Editing a nanobody against a DUF4268 domain-containing protein

The target was a DUF4268 domain-containing protein from the Terrabacteria group: MSENLYFWTEFNKVVLEKGKPFNIRKPYTDAWYDVAIGTSEAQISIRLISKKHIIVELYINNSKELFDKLFSQKDEIEKELGFKMQWKRLDDMKASRIQYFIKGLDFDNKDNYPDLMSKIIEKVVVLKNVFPKYI

The starting nanobody, numbered sequentially along its chain, was: EVQLVESGGGLVQAGGSLRLSCAASGFTDSIEKTTWYRQAPGKEREWVAAILGPDLTDYADSVKGRFTISRDNSKNTVYLQMNSLKPEDTAVYYCNVVAAGPGRGTRDYWGQGTQVTVSS

Folding the sequences together gives this model.
């Protein structure tokens, strides 16, 4: 079983244990896992970045207008989130990204997965509750 | 063509300092993480330090307080400042870049390595 497939299989178990705060997805070997936020212009993406780091991001697939609208409210959004994010407009690409990094991914230490995944789920839930108010 | 070029390696006495550079060129995607790894003869490649954002860095315990990773965005270059060098820091140091791929994927890129030798 690939490391990513195993990670997402376990992730779904933790999401269910926490009362299913968002819809789960079928696990795949991809290094990402998407969570809907109620618009076709954006979603939350959880991305496994090499063997050490995870990104929880708002992925804006093709709307600089949406990015700019959110960015103009950056301070209010971050105050409501309770943490800062990295705001990447990416002028030369279709997508824009608003990212939060989590340390501690380690495919050789699967015993930390419940704690790591709980941190991921916390950030996803906060993003899912806050960002739609400003879209 | 994407290229990563490490430089700044050399021979230095214990207690000395070196600054490594990783110059990135040809990237059309967002660079999300730049990492220094090192590999000593007969050992596995070891993760050393990463820079993920302006104030977001991560270090192996063996180098905390001695090594500092930083980025100059105007030159698209990441630095590793290595102070208080020890013979056990002797290794080939490799730069690794993780860039966003199309969508939510990533792509990894590696440099050729630069030799650091710390004499006692």
């Amino acid at each position: 079983m690939s490391e990513n497939l195993y990670f997402w299989t376990e992730f779904n178990k933790v999401v269910l244990e926490k009362g299913k705060p968002f819809n789960i997805r079928k696990p795949y070997t991809d290094a990402w896992y998407d969570v809907a936020i109620g618009t076709s212009e954006a979603q939350i993406s959880i991305r496994l970045i090499s063997k050490k780091h995870i990104i929880v991001e708002l992925y804006i697939n093709n709307s600089k207008e949406l990015f700019d609208k959110l960015f103009s409210q950056k301070d209010e959004i971050e105050k409501e989130l309770g943490f800062k994010m990295q705001w990447k407009r990416l002028d030369d690409m279709k997508a824009s990204r608003i990212q939060y990094f989590i340390k501690g991914l380690d495919f050789d230490n699967k015993d930390n997965y419940p704690d790591l995944m709980s941190k991921i789920i916390e950030k996803v839930v906060v993003l899912k509750n806050v960002f739609p108010k400003y879209i | 063509e994407v290229q990563l070029v490490e430089s700044g390696g050399g021979l230095v006495q214990a207690g000395g300092s070196l600054r490594l550079s990783c110059a990135a060129s040809g990237f059309t995607d967002s660079i999300e993480k730049t990492t220094w790894y090192r590999q000593a003869p007969g050992k596995e490649r070891e993760w050393v330090a990463a820079i993920l954002g302006p104030d977001l860095t991560d270090y192996a315990d063996s180098v905390k307080g001695r090594f500092t990773i930083s980025r100059d965005n105007s030159k698209n270059t990441v630095y590793l400042q290595m102070n208080s060098l020890k013979p056990e820091d002797t290794a080939v140091y490799y730069c690794n870049v993780v860039a966003a791929g199309p969508g939510r994927g990533t792509r990894d890129y590696w440099g050729q390595g630069t030799q650091v030798t710390v004499s006692s």

All structures and binding outcomes described here were computed, and none was measured.

Trial 1 made the CDR1 edit K33Y, and the variant was predicted to bind more weakly than the starting design. The lysine had lain against target I49 and H53, hydrogen bonding to H53 and the backbone of I49. Tyrosine still touched I49 and bonded to target S50, but gave up H53, while binder S30, V98 and R104 also lost contacts. A rigid ring may have fitted poorly where a flexible chain had served.

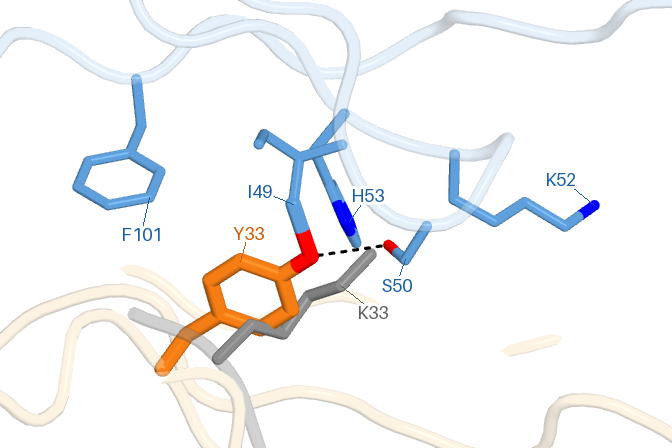
K33Y beside target I49, S50 and H53, with the old side chain gray, the new one orange and target residues blue. These views use one predicted model apiece and draw its polar contacts as dashes; only those that persist from model to model count as bonds in the text.

Trial 2 tried D58S in CDR2, which also weakened predicted binding. The aspartate had hydrogen bonded to target H53 and rested against target K103, whereas serine made no lasting contact. It probably lacked the reach and negative charge that suited those neighbors. The starting design remained the running best.

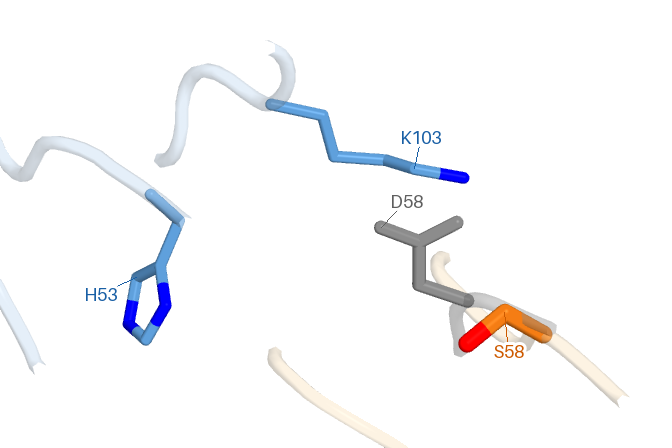
D58S with target H53 and K103.

In trial 3, the CDR3 edit A100E was predicted to bind much more weakly. Alanine had only grazed target R47 and R97. Glutamate formed a salt bridge with R97 and touched target M93, but binder G103 lost its backbone hydrogen bond to R97, and binder R104 no longer lay against target D34. The new charge pair seems to have come at the cost of the loop's existing fit.

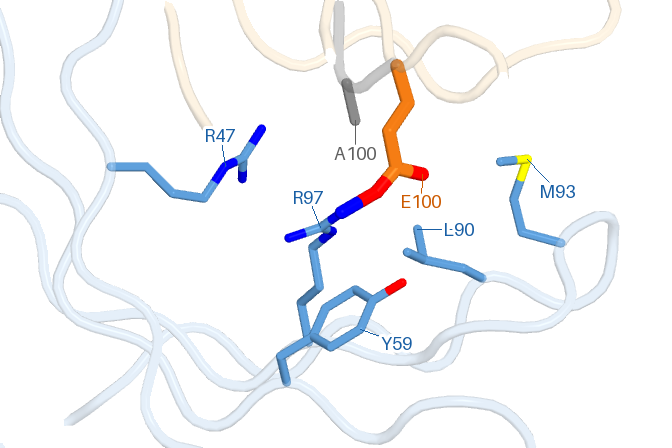
A100E near target R47, M93 and R97.

Trial 4 introduced S30P in CDR1. The variant was predicted to bind more tightly and became the running best. Serine and proline both sat against L90 in a target loop, so the contacts alone did not explain the gain. Proline may have offered the leucine a better nonpolar surface, or stiffened CDR1 in a useful shape.

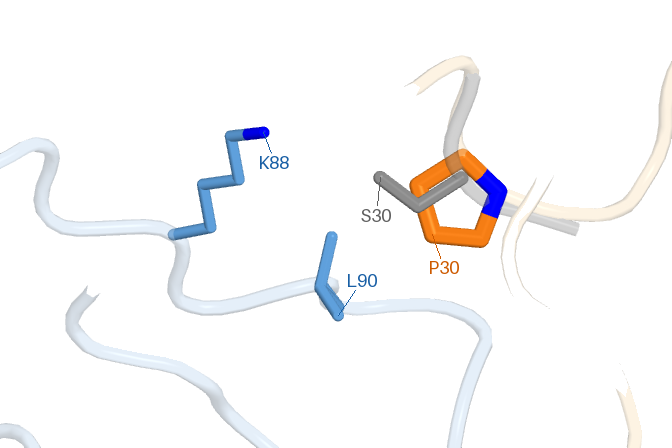
S30P beside target K88 and L90.

Trial 5 combined A50E and D58E in CDR2 with R104V in CDR3, and predicted binding was far weaker. The variant could not be placed reliably on the target, so its contacts were unknown. Binder A50 had skimmed target H53, to which D58 bonded. Binder R104 had stretched across target W32, D34, S45, R47 and Y59, forming a salt bridge with D34 and a backbone hydrogen bond to R47. Valine could hardly cover that surface, although any of the edits might have contributed.

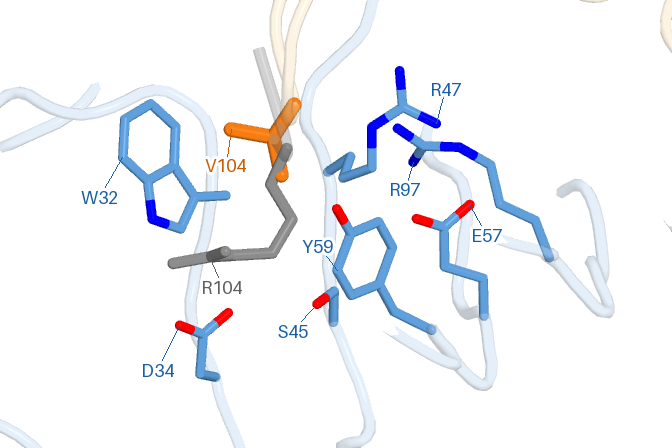
R104V with target W32, D34, S45, R47 and Y59.

Trial 6 changed CDR1 with T28R, E32N and K33R, giving a variant predicted to bind much more weakly. Again, no trustworthy complex emerged. Binder T28 had been marginal to the interface and K33 had bonded around target I49, while E32 had formed a salt bridge with target R47, bonded to Q99 and leaned on I55. Removing that acid, even though it lay near target E57, while adding positive charge may have suited this largely basic surface poorly.

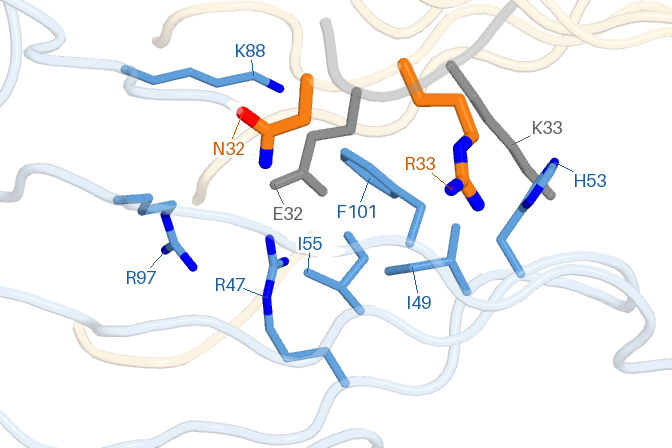
K33R and E32N near target R47, I49, H53 and I55.

With L52N in CDR2 and G101K and G105A in CDR3, trial 7 was predicted to bind far more weakly, and its position on the target was uncertain. Binder L52 had nestled against target H53 and F101, rings that a polar asparagine would probably cover less well. Binder G101 had lain at the edge of target R97, where lysine could be repelled, and G105 had bonded through its backbone to target R47. These possible costs could not be separated.

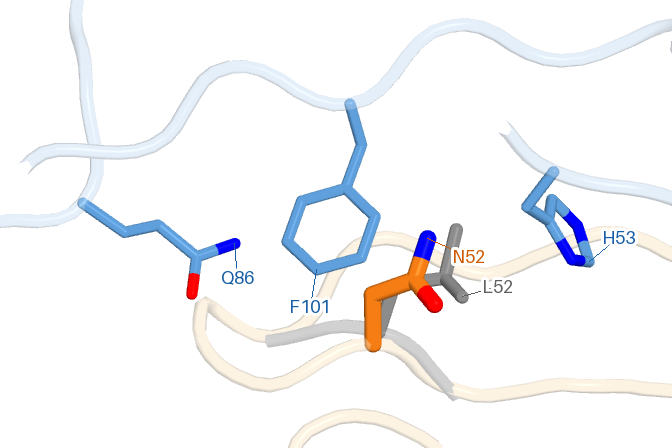
L52N with target H53, Q86 and F101, the variant laid onto the earlier design's pose.

Trial 8 tested G101F alone, and the model predicted weaker binding. Like glycine, the phenylalanine only brushed target R97, and a hydrogen bond that binder K33 made to target S50 in the running best disappeared. The contacts explained little, but the ring found no partner and may have restricted a loop that benefited from glycine's flexibility.

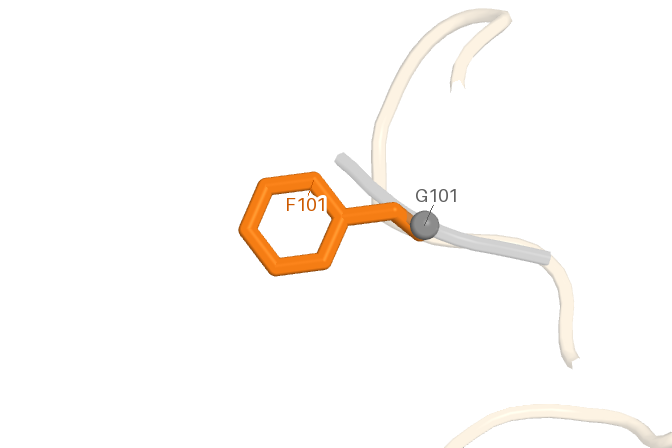
G101F, with no target residue near enough to be drawn.

Trial 9 brought together L56T in CDR2 with G101P and R104I in CDR3, and was predicted to bind much more weakly. Threonine kept the leucine's contact with target F101, and proline stayed on the fringe of the interface. Isoleucine reached only target W32 and R47, losing the salt bridge to D34, while binder L52 lost its backbone bond to target Q86. The reduced coverage at position 104 was a plausible cause, though it was not isolated.

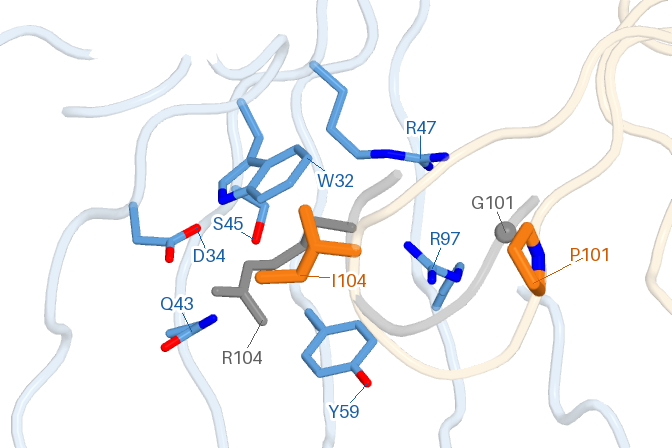
R104I and G101P near target W32, D34, R47 and R97.

In trial 10, R104E on its own was predicted to bind more weakly. Glutamate kept the backbone bond to target R47 and made hydrogen bonds to target W32, Q43 and S45. However, it covered less of the strand surface and put a negative charge beside target D34, arginine's former partner. The new bonds apparently could not make up for those changes.

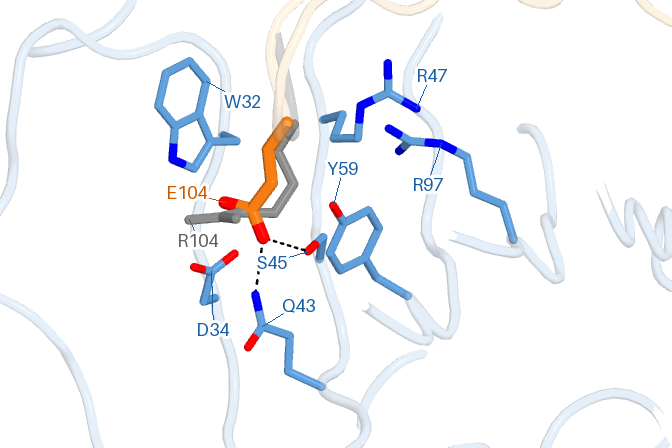
R104E with target W32, D34, Q43 and S45.

Trial 11 made L56R, A100T and R104W, and predicted binding fell sharply, with no dependable placement of the nanobody. The edits replaced a leucine lying against target F101, enlarged a residue near target R47 and R97, and removed the charge paired with target D34. Tryptophan's bulk may have been no substitute for that charge, but the individual effects were unknown.

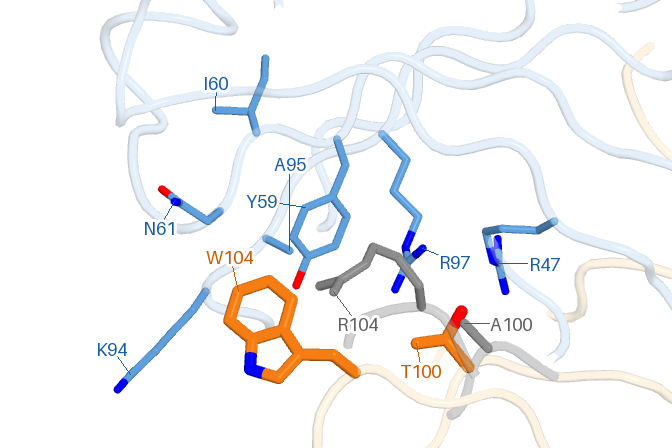
R104W and A100T near target R47, Y59 and R97, the variant laid onto the earlier design's pose.

For trial 12, the edits were I31L, G103L and R104Y, and the variant was predicted to bind far more weakly. Binder L31, like the isoleucine, scarcely met target K88, and L103 preserved the backbone bond to target R97. Tyrosine covered the same target residues as arginine and added a hydrogen bond to Q43, but could not form the salt bridge with D34. That loss, or strain from replacing the glycine, may have mattered.

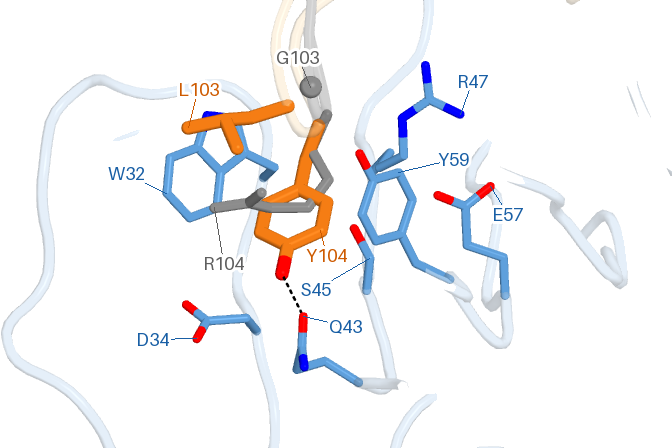
R104Y and G103L near target W32, D34, Q43, R47 and Y59.

Trial 13 combined P30T, R104K and T106N, with much weaker predicted binding as the result. Threonine still touched target L90, and asparagine gained hydrogen bonds to target R47 and the backbone of L48. Lysine retained the salt bridge to target D34, yet the backbone bonds from binder positions 104 and 105 to R47 were gone. Keeping the charge was not enough in this combination, which also undid the earlier proline edit.

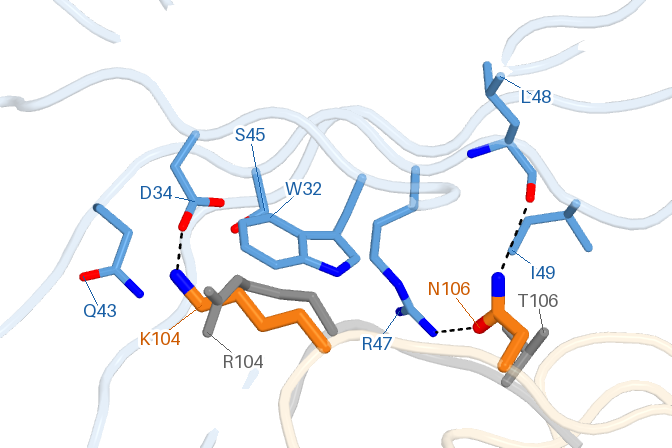
R104K and T106N with target W32, D34, R47 and L48.

Trial 14 tried K33A, G103R and G105R, and was predicted to bind about as tightly as the running best, which stayed in place. Alanine gave up the lysine's hydrogen bonds. Binder R103 kept the backbone bond to target R97, while R105 lost the one to target R47. Elsewhere, binder framework residue W47 gained contact with target H53, V98 met target S50, and T106 bonded to R47. Gains and losses may have roughly cancelled.

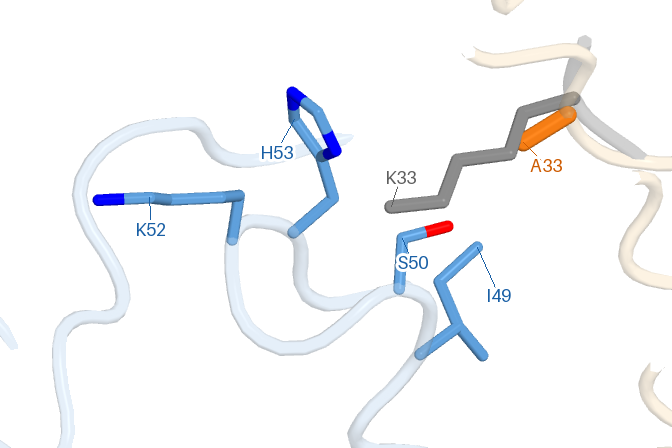
K33A beside target I49, S50, K52 and H53.

Trial 15 paired K33A and G105R with P54D in CDR2. This variant was predicted to bind more tightly and became the running best. Where proline had hardly reached target Q86, aspartate lay against it, bonded to it through the backbone and formed a salt bridge with target K88. Binder R105 rested on target W32 and kept the backbone bond to R47. Alanine again made little contact, while binder W47, L56 and T106 gained contacts with target H53, K103 and I49, respectively. The comparison with trial 14 suggested a role for D54, but the variants also differed at position 103, so no single edit could be credited.

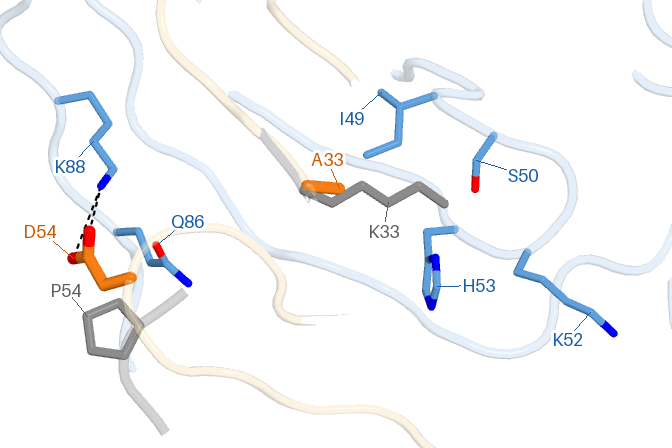
K33A and P54D with target I49, H53, Q86 and K88.

The best design overall carried S30P, K33A, P54D and G105R. It had a confidently modelled interface and was predicted to bind much more tightly than the starting nanobody.

Its sequence was: EVQLVESGGGLVQAGGSLRLSCAASGFTDPIEATTWYRQAPGKEREWVAAILGDDLTDYADSVKGRFTISRDNSKNTVYLQMNSLKPEDTAVYYCNVVAAGPGRRTRDYWGQGTQVTVSS

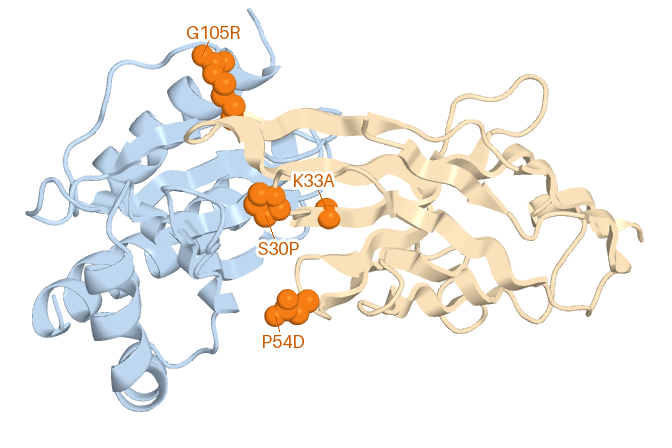
The final complex, with the target pale blue, the binder pale orange and side chains that differ from the start as orange spheres.

For this target, the predictions favored arginine at binder position 104, long enough to span the strand surface around target W32 and Y59 and charged to pair with D34. On either side, binder positions 103 and 105 held backbone bonds to target R97 and R47. The favored design also placed acids by basic or polar target residues: E32 at R47, D54 at K88 and D58 at H53 and K103. Its nonpolar contacts came from P30 at target L90 and M93, L52 and L56 at target F101, W47 at target K52 and H53, and V98 at target I49. Of these choices, single edits directly supported only P30, D58 and R104.

The predictions argued against replacing binder R104, trimming D58 to serine, or putting tyrosine at position 33, where alanine was tolerated in combination. They also disfavored glutamate at binder position 100 and phenylalanine at 101. New salt bridges and hydrogen bonds appeared most useful when the existing CDR3 contacts survived alongside them.